Client: An exposed isoleucine on shikimate kinase from Actinomycetaceae meets both the first and last helices of my minibinder.

The target sequence is: MNTPLLVLVGVSGAGKTSVGRLLADTLGVDFLEADDIVENTLGAPIAELVIRNAPGLAEARRNAALRVLTSPGAVVTLGASQIEDEQTLRALHDAKAQGTRVVELSVEISELARRQGLNAPRSLALGAPRAQLAMMMKTLRARYLDVADSSVQTGGREPRQIAESIVRECRLTGDS

The starting binder is: DSEEEEKKALEEIGRLAYKVIKANPKSDPEDLLDKFEEAVDNDEDIVRKAKNLGVDDQTILKAFMKILMAR

In silico complex, binder last:
């Protein structure tokens, strides 16, 4: 097997790093993050590279994703926007065809605030930015669900609890 | 020129977004948006530059989203 055991995808802040590290520790496998490779390659934090629209960022992100998606038996994470790259998406589908599990970690956007944002007078000057944020998040999540084998909501839960549920649901320990 | 000035203004907006996000690691995206909007409104230099360059609210929100989803 030349593909990962598990790939975590999801929005920033959903817990990919903390849950992923616990999963790898529990399973006794390597933990790899595509964006750590990018930061090492380009010598700066991802946020700084994005702010500056740094040359070579898209290529470095693609190369990092392809590298982690061919790392045998590891738990890996992809950056929030990396599934938008066509070569990365193809590599992810290839890994799934070889048995790699893909899990989306999601955060809940408040249903009440989303509805109130569409009609709330406070946000009128910015053209209903809460509604726009909700639409952008919904669009991005639809892309994750298109590739994910399962999805786990992480809000208000401890990373260890989330990691344990993933091990059980994905039957990652050998006695199932 | 105005293209370079717009790039600098967008970078400043992105840095403000990053500052807000980094300072609030447990906030959900809606809380972060609220804090970001307050930070933008309180930054007279950014507000003035955005108006002078014609940077609209959607572009500012996209800049915030881009940083929010950086990792």
């Amino acid at each position: 097997m030349n593909t990962p055991l598990l790939v975590l995808v999801g929005v920033s802040g959903a817990g990919k790093t903390s849950v992923g590290r616990l999963l790898a520790d529990t399973l006794g496998v390597d933990f790899l993050e595509a964006d750590d490779i990018v930061e090492n390659t380009l010598g700066a934090p991802i946020a700084e590279l994005v702010i500056r629209n740094a040359p070579g960022l898209a290529e470095a992100r693609r190369n990092a994703a392809l590298r982690v998606l061919t790392s045998p038996g590891a738990v890996v994470t992809l950056g929030a926007s990396q599934i938008e790259d066509e070569q990365t998406l193809r590599a992810l589908h290839d890994a799934k065809a070889q048995g790699t599990r893909v899990v989306e970690l999601s955060v809940e956007i408040s249903e009440l605030a989303r509805r109130q944002g569409l009609n709330a007078p406070r946000s009128l000057a910015l053209g209903a930015p809460r509604a726009q944020l909700a639409m952008m998040m919904k669009t991005l999540r639809a892309r994750y669900l298109d590739v994910a084998d399962s999805s786990v909501q992480t809000g208000g839960r401890e990373p260890r609890q989330i990691a344990e549920s993933i091990v059980r649901e994905c039957r990652l320990t050998g006695d199932s | 020129d105005s293209e370079e000035e717009e790039k600098k203004a967008l970078e400043e907006i992105g840095r403000l977004a990053y500052k807000v996000i980094k300072a609030n690691p447990k906030s959900d995206p809606e809380d972060l948006l609220d804090k970001f909007e307050e930070a933008v409104d309180n930054d007279e230099d950014i507000v003035r530059k955005a108006k002078n360059l014609g940077v609209d609210d959607q572009t500012i929100l996209k800049a915030f989203m881009k940083i929010l989803m950086a990792r």

Consultant: That is target I51. Nearby, the binder's terminal R71 reaches target E33, D36 and E39, while its second helix lies against target P129, R130 and L133. All structures and binding effects here are computed estimates that experiments would have to confirm.

Client: Binder A70 rests on target A47, and its backbone hydrogen-bonds to target R61. Does A70L leave binding intact?

Consultant: No, it is predicted to impair binding. Leucine reaches target I46, A47 and V50, but the hydrogen bond goes, and binder L61 and M65 lose target M136 and M137. The extra bulk may unseat the last helix.

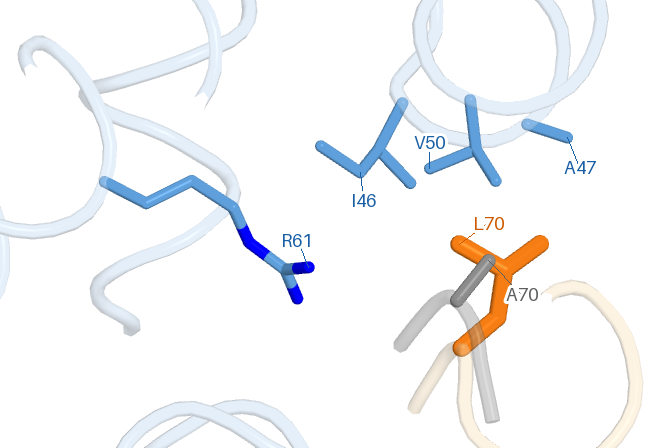
A70L beside target I46, A47, V50 and R61, with the old side chain gray, the new one orange and the target's residues blue. Only one of the repeated predictions is pictured each time, with dashes for its possible hydrogen bonds; the discussion ignores those that don't recur across predictions.

Client: Binder P29 only grazes target V107, L133 and M137. Does P29F compromise recognition?

Consultant: Yes, predicted recognition suffers badly. The ring packs against L133 and M137, while binder L61 loses target M136. Those contacts hardly explain so large a drop; proline may help shape the start of the second helix.

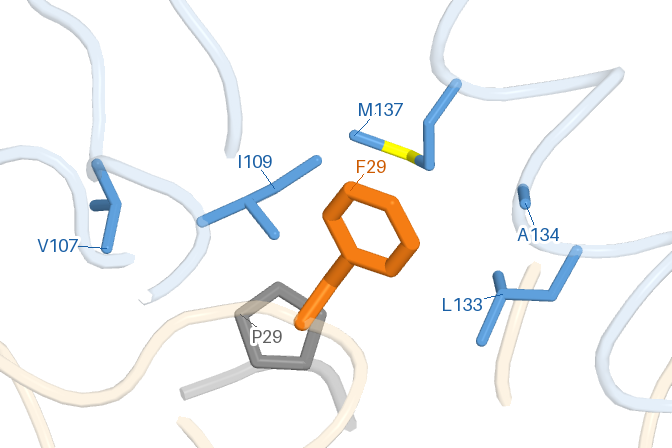
P29F with target V107, I109, L133, A134 and M137.

Client: Binder G14 skims target I51, and the backbones of binder L68 and A70 bond to target S12 and R61. Would G14Y/L68V/A70Y bind less well than the current lead?

Consultant: Yes, far less well by prediction. No reliable bound arrangement emerges. Two added rings could crowd the interface, but no single edit can be blamed.

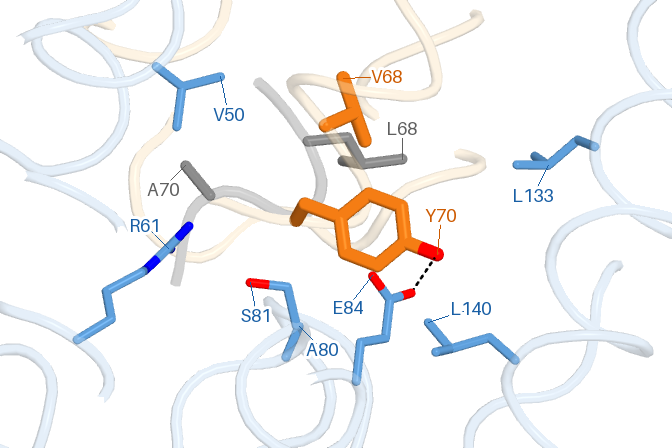
A70Y and L68V with target V50, R61, A80, S81, E84, L133 and L140.

Client: Besides its salt bridges, binder R71 lies against target D35 and I46 and makes backbone bonds to target S12, K16 and A80. Is binding lost with R71K?

Consultant: Yes, predicted binding declines. Of those contacts, lysine keeps only the bond to K16. Positive charge alone seems insufficient: arginine's broad guanidinium group can engage several carboxylates at once.

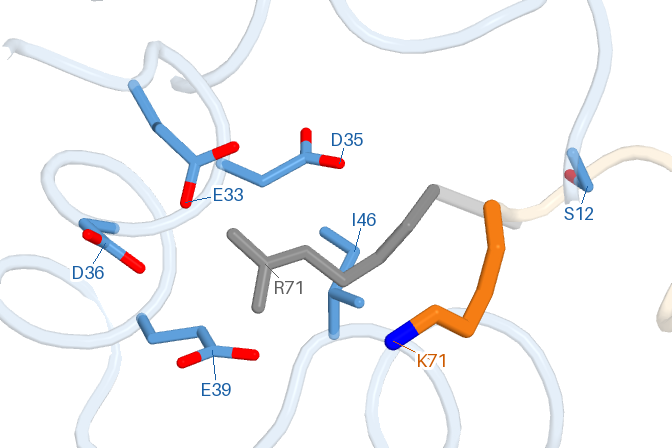
R71K with target S12, E33, D35, D36, E39 and I46.

Client: Binder L61 sits on target Q132 and M136, P29 is near target M137, and A70 touches target A47. Is P29E/L61K/A70L favourable or unfavourable?

Consultant: Strongly unfavourable in the model, which cannot place the binder with confidence. A70L already hurts alone, and new charges near hydrophobic surface may add to the cost.

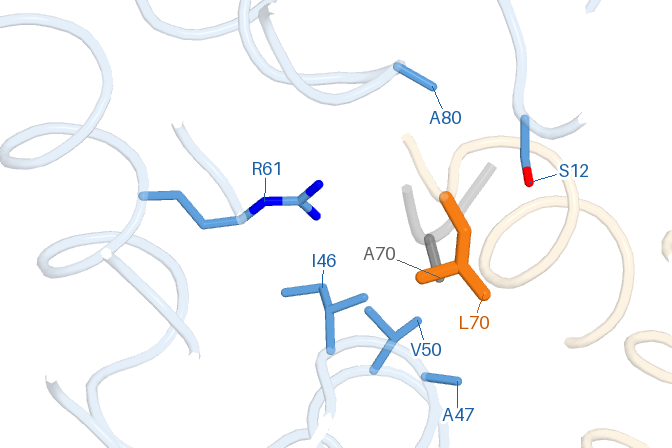
A70L with target S12, I46, A47, V50, R61 and A80.

Client: Binder L33 contacts target P129, R130 and L133; binder I67 covers target V50 and I51; binder L61 lies on target Q132 and M136. Does L33I/L61K/I67V weaken or strengthen the association?

Consultant: It is expected to weaken it greatly. Isoleucine keeps the same partners, but lysine touches only P129 and valine only I51. Binder E37 also loses its salt bridge to target R122. Thinner hydrophobic packing is a plausible cause, though the edits cannot be separated.

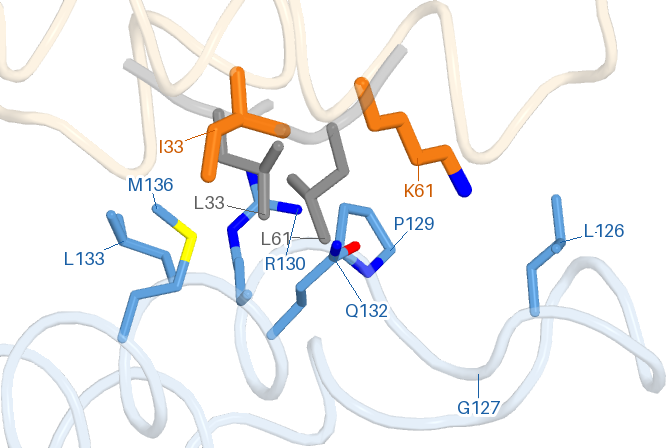
L61K and L33I with target L126, G127, P129, R130, Q132, L133 and M136.

Client: Take binder L33 by itself, against target P129, R130 and L133. Does L33A leave binding intact?

Consultant: No, predicted binding is severely impaired. Alanine scarcely reaches R130 and L133. A methyl group probably leaves a gap where leucine fills the space between these side chains.

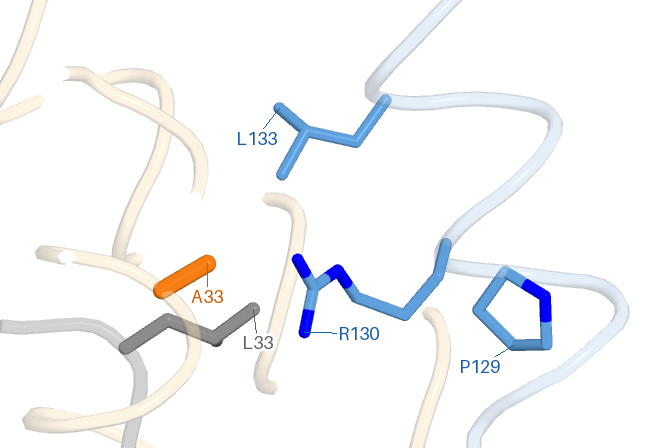
L33A with target P129, R130 and L133.

Client: Binder Y18 lies on target A47 and I51, F64 brushes target L133, and M69 reaches target V11, A80, M137 and L140. Does Y18E/F64L/M69V compromise recognition?

Consultant: Yes, heavily, and the modelled binder shifts. Glutamate keeps only A47, leucine grazes target L124, and valine meets target L133, M136 and L140. Binder E11 and R15 also come off I51. Shrinking several large side chains together may remove the support for the original placement.

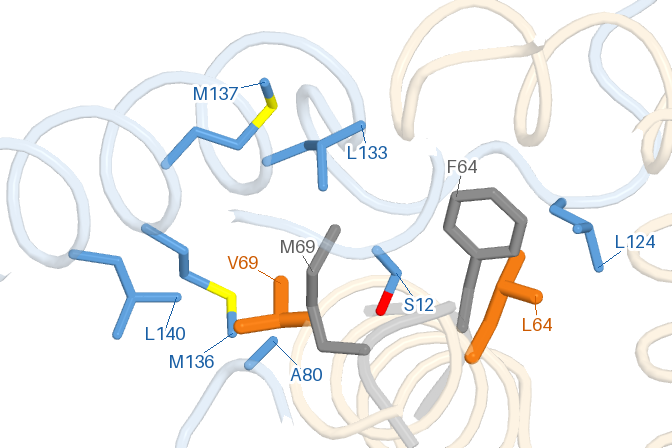
M69V and F64L with target S12, A80, L124, L133, M136, M137 and L140.

Client: Binder E11 leans on target I51. Would E11R bind less well than the current lead?

Consultant: No, about as well by prediction, so the edit is not kept. Arginine still touches I51 and adds target R52. Tolerance of a charge reversal suggests that the side chain's carbon stem matters more here than its tip.

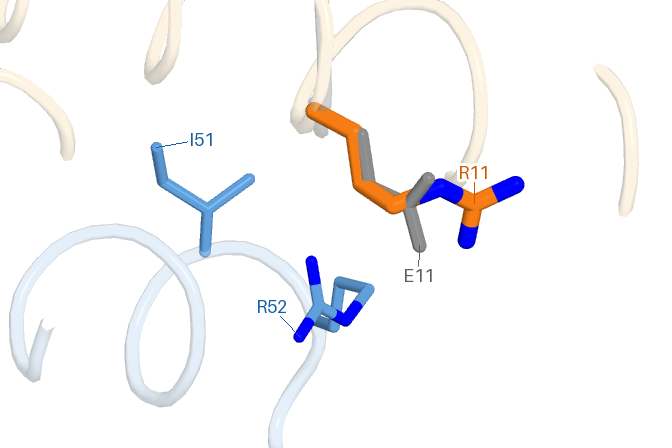
E11R with target I51 and R52.

Client: Binder D57 touches target L126. Is binding lost with D57F?

Consultant: Yes, computed binding declines. The ring settles on target P129 instead, and binder E37 also loses L126. Added hydrophobicity apparently does not make up for disturbing the contacts with that loop.

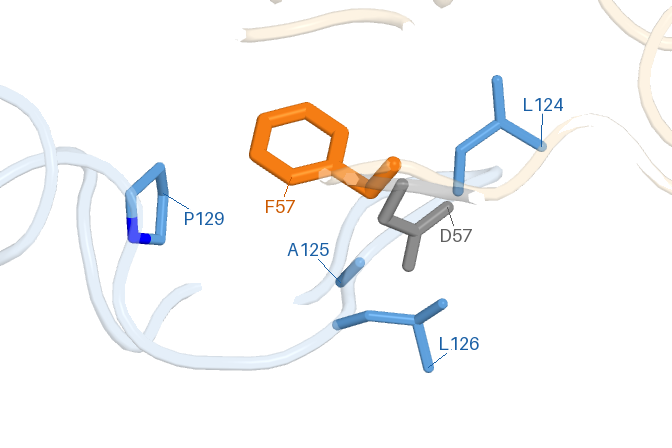
D57F with target L124, A125, L126 and P129.

Client: Binder E30 lies against target I109 and A113 and hydrogen-bonds to the backbone of target S110. Is E30F favourable or unfavourable?

Consultant: Favourable, the model predicts, and this candidate becomes the current lead. Phenylalanine gives up the hydrogen bond but contacts target I109, R130, L133, A134 and M137. This largely nonpolar hollow probably suits a ring better than a carboxylate, which is costly to bury.

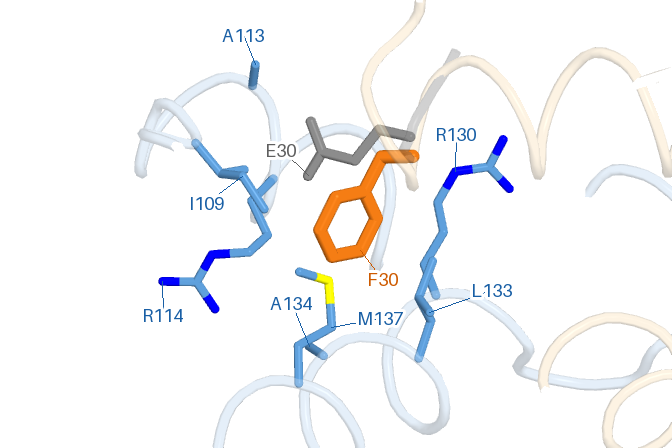
E30F with target I109, A113, R114, R130, L133, A134 and M137.

Client: With F30 in that hollow, binder D41 bonds to target S123, and M69 touches target V11, A80, M136 and L140. Does F30M/D41F/M69F weaken or strengthen the association?

Consultant: It weakens the predicted association. Binder M30 misses target M137, and F41 finds no stable partner. Binder F69 gains target L133 and M137 but loses L140. The missing ring and hydrogen bond could both contribute, and the effect of M69F itself is unresolved.

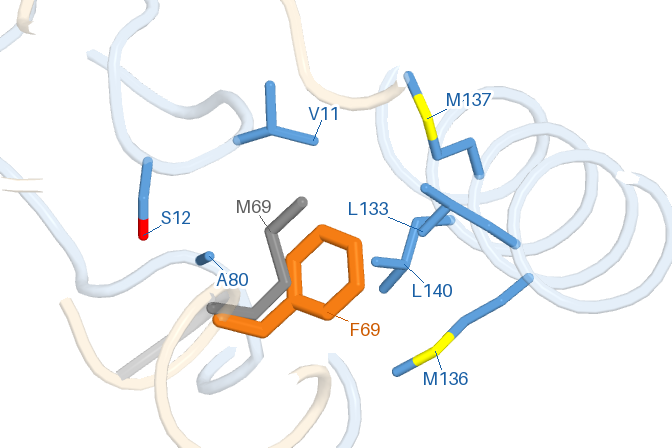
M69F with target V11, S12, A80, L133, M136, M137 and L140.

Client: Binder F30 spans from target I109 to M137. Does F30V leave binding intact?

Consultant: No, it is expected to impair binding. Valine retains only I109. Being hydrophobic seems insufficient without the reach to cross the hollow.

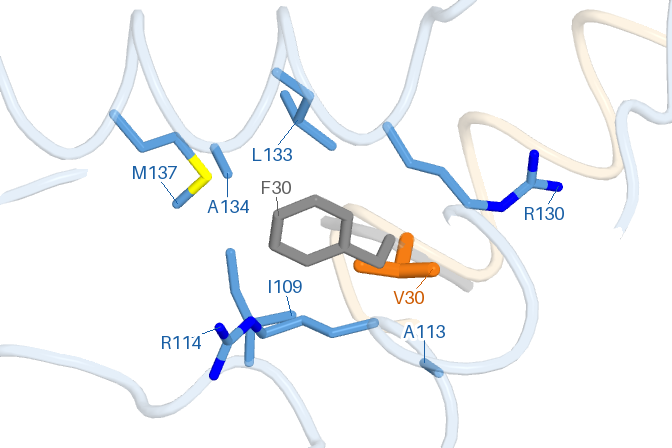
F30V with target I109, A113, R114, R130, L133, A134 and M137.

Client: Binder G14 hardly meets target I51, F36 rests on target L126, and M69 sits among target V11, A80, M136 and L140. Does G14Q/F36Y/M69F compromise recognition?

Consultant: No, predicted recognition improves, and all these edits join E30F in the current lead. Binder Q14 packs against I51, binder Y36 against target L124, and F69 against target S12, L133, M136, M137 and L140. Binder Q58 gains a hydrogen bond to target Q132. Fuller packing may explain the gain, but no edit earns individual credit, and M69F also appears in a candidate that fares worse.

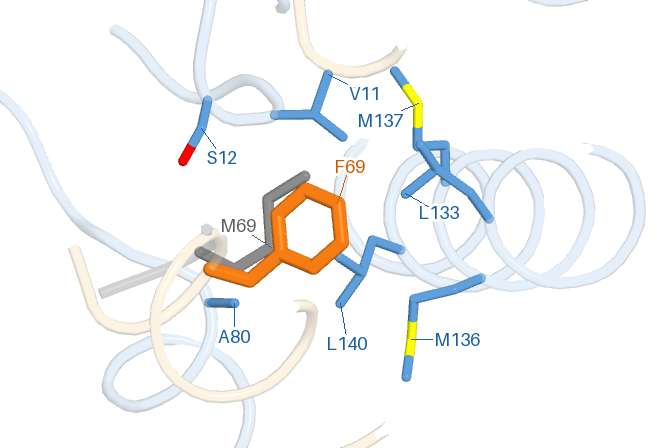
M69F with target V11, S12, A80, L133, M136, M137 and L140.

Client: Binder F30 now touches target L112, A113, R130, L133, A134 and M137. Binder L33 still meets target P129, R130 and L133, and Q58 bonds to target Q132. Would F30Y/L33F/Q58M bind less well than the current lead?

Consultant: Yes, much less well in the prediction. Tyrosine contacts only target I109, R130 and L133, binder F33 loses R130, and methionine touches Q132 without the hydrogen bond. Binder F69 also loses S12, L133 and M136. Enlarging two neighbouring side chains may overfill this region.

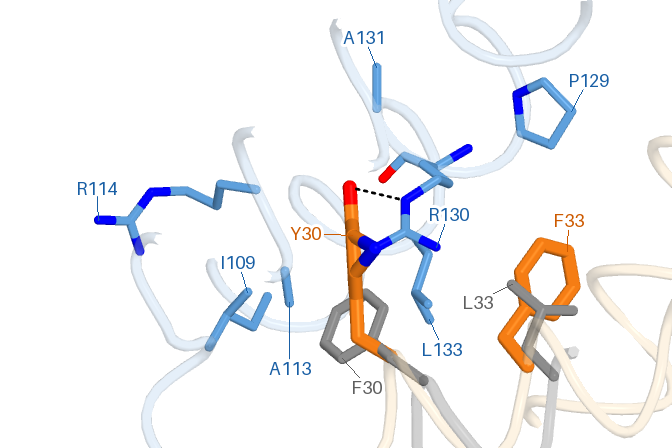
F30Y and L33F with target I109, A113, R114, P129, R130, A131 and L133.

Client: Binder D28 brushes target L112 and R115, with L33 against target R130 and its neighbours, and Q58 bonded to target Q132. Is binding lost with D28N/L33F/Q58N?

Consultant: Yes, predicted binding falls steeply. Binder N28 gains packing on L112, but F33 again loses R130, and the shorter N58 hardly reaches Q132. Both candidates with L33F also lose the Q132 bond, so either change could be responsible.

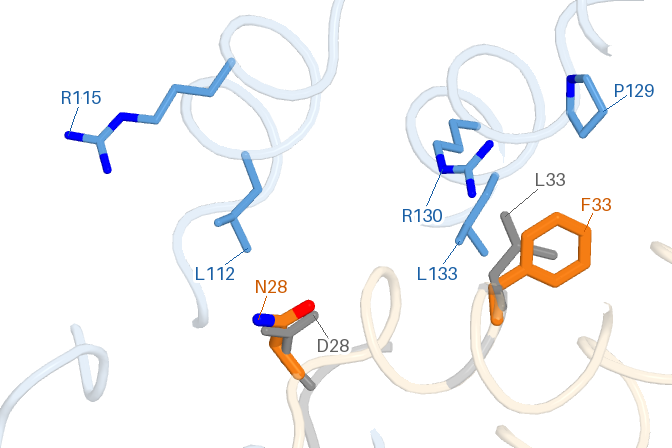
L33F and D28N with target L112, R115, P129, R130 and L133.

Client: Binder Q14 touches target I51, F30 occupies its hollow, and binder L61 now lies on target P129 and Q132. Is Q14N/F30M/L61R favourable or unfavourable?

Consultant: Very unfavourable, as computed. Asparagine keeps I51, but methionine trades target L112, A113 and M137 for I109. Arginine keeps only P129, and binder Q58 loses its bond. Every candidate with a positive charge at binder position 61 fares badly, though always alongside other edits.

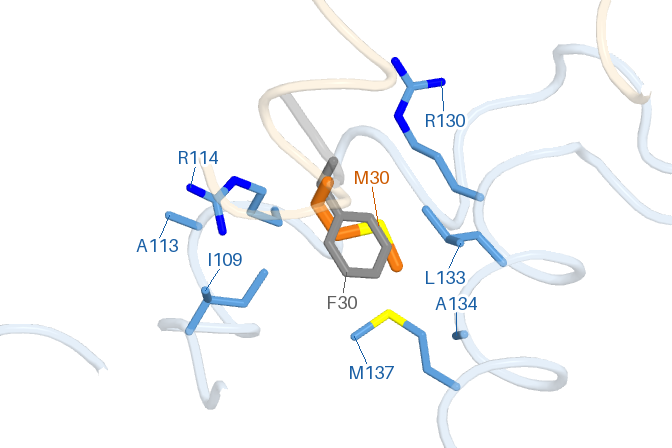
F30M with target I109, A113, R114, R130, L133, A134 and M137.

Client: Binder R71 still pairs with target E33, D36 and E39 and lies against target D35 and I46. Does R71W weaken or strengthen the association?

Consultant: It sharply weakens the modelled association. Tryptophan packs against target A47 and V50, with backbone bonds to target K16 and A80, but forms no salt bridges. As with lysine, leaving the acidic cluster unpaired is the likely cost.

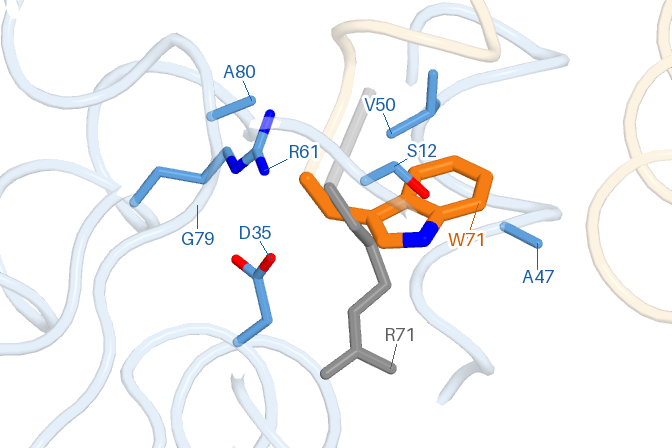
R71W with target S12, D35, A47, V50, R61, G79 and A80.

Client: Which design comes out best overall?

Consultant: The one carrying G14Q/E30F/F36Y/M69F. It is predicted to bind far better than the start, with a confidently modelled interface.

Its sequence is: DSEEEEKKALEEIQRLAYKVIKANPKSDPFDLLDKYEEAVDNDEDIVRKAKNLGVDDQTILKAFMKILFAR

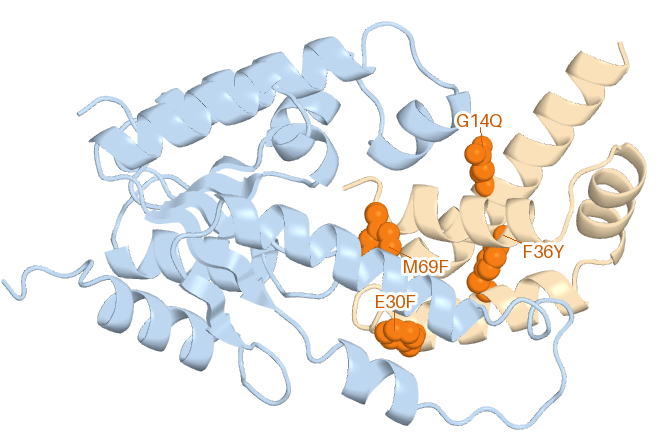
The whole final complex, with the target pale blue, the binder pale orange and the side chains that differ from the start as orange spheres.

Client: What does this target want from a binder?

Consultant: The predictions favor arginine at binder position 71, facing target E33, D36 and E39; phenylalanine at 30, filling the hollow by target L133, A134 and M137; and leucine at 33, against target P129, R130 and L133. They also favor keeping binder P29, D57 and a small A70. Single edits support each of these choices.

Binder Q14 on target I51, Y36 on target L124, and F69 by target M136, M137 and L140 are favored only as a set. Evidence for keeping binder Q58 and L61 against target Q132 likewise comes from combined edits, while position 11 accepts either glutamate or arginine.

The predictions argue against shrinking positions 30 or 33, replacing the terminal arginine, or adding bulk at 29, 57 or 70, where new hydrophobic contacts come with poorer modelled binding.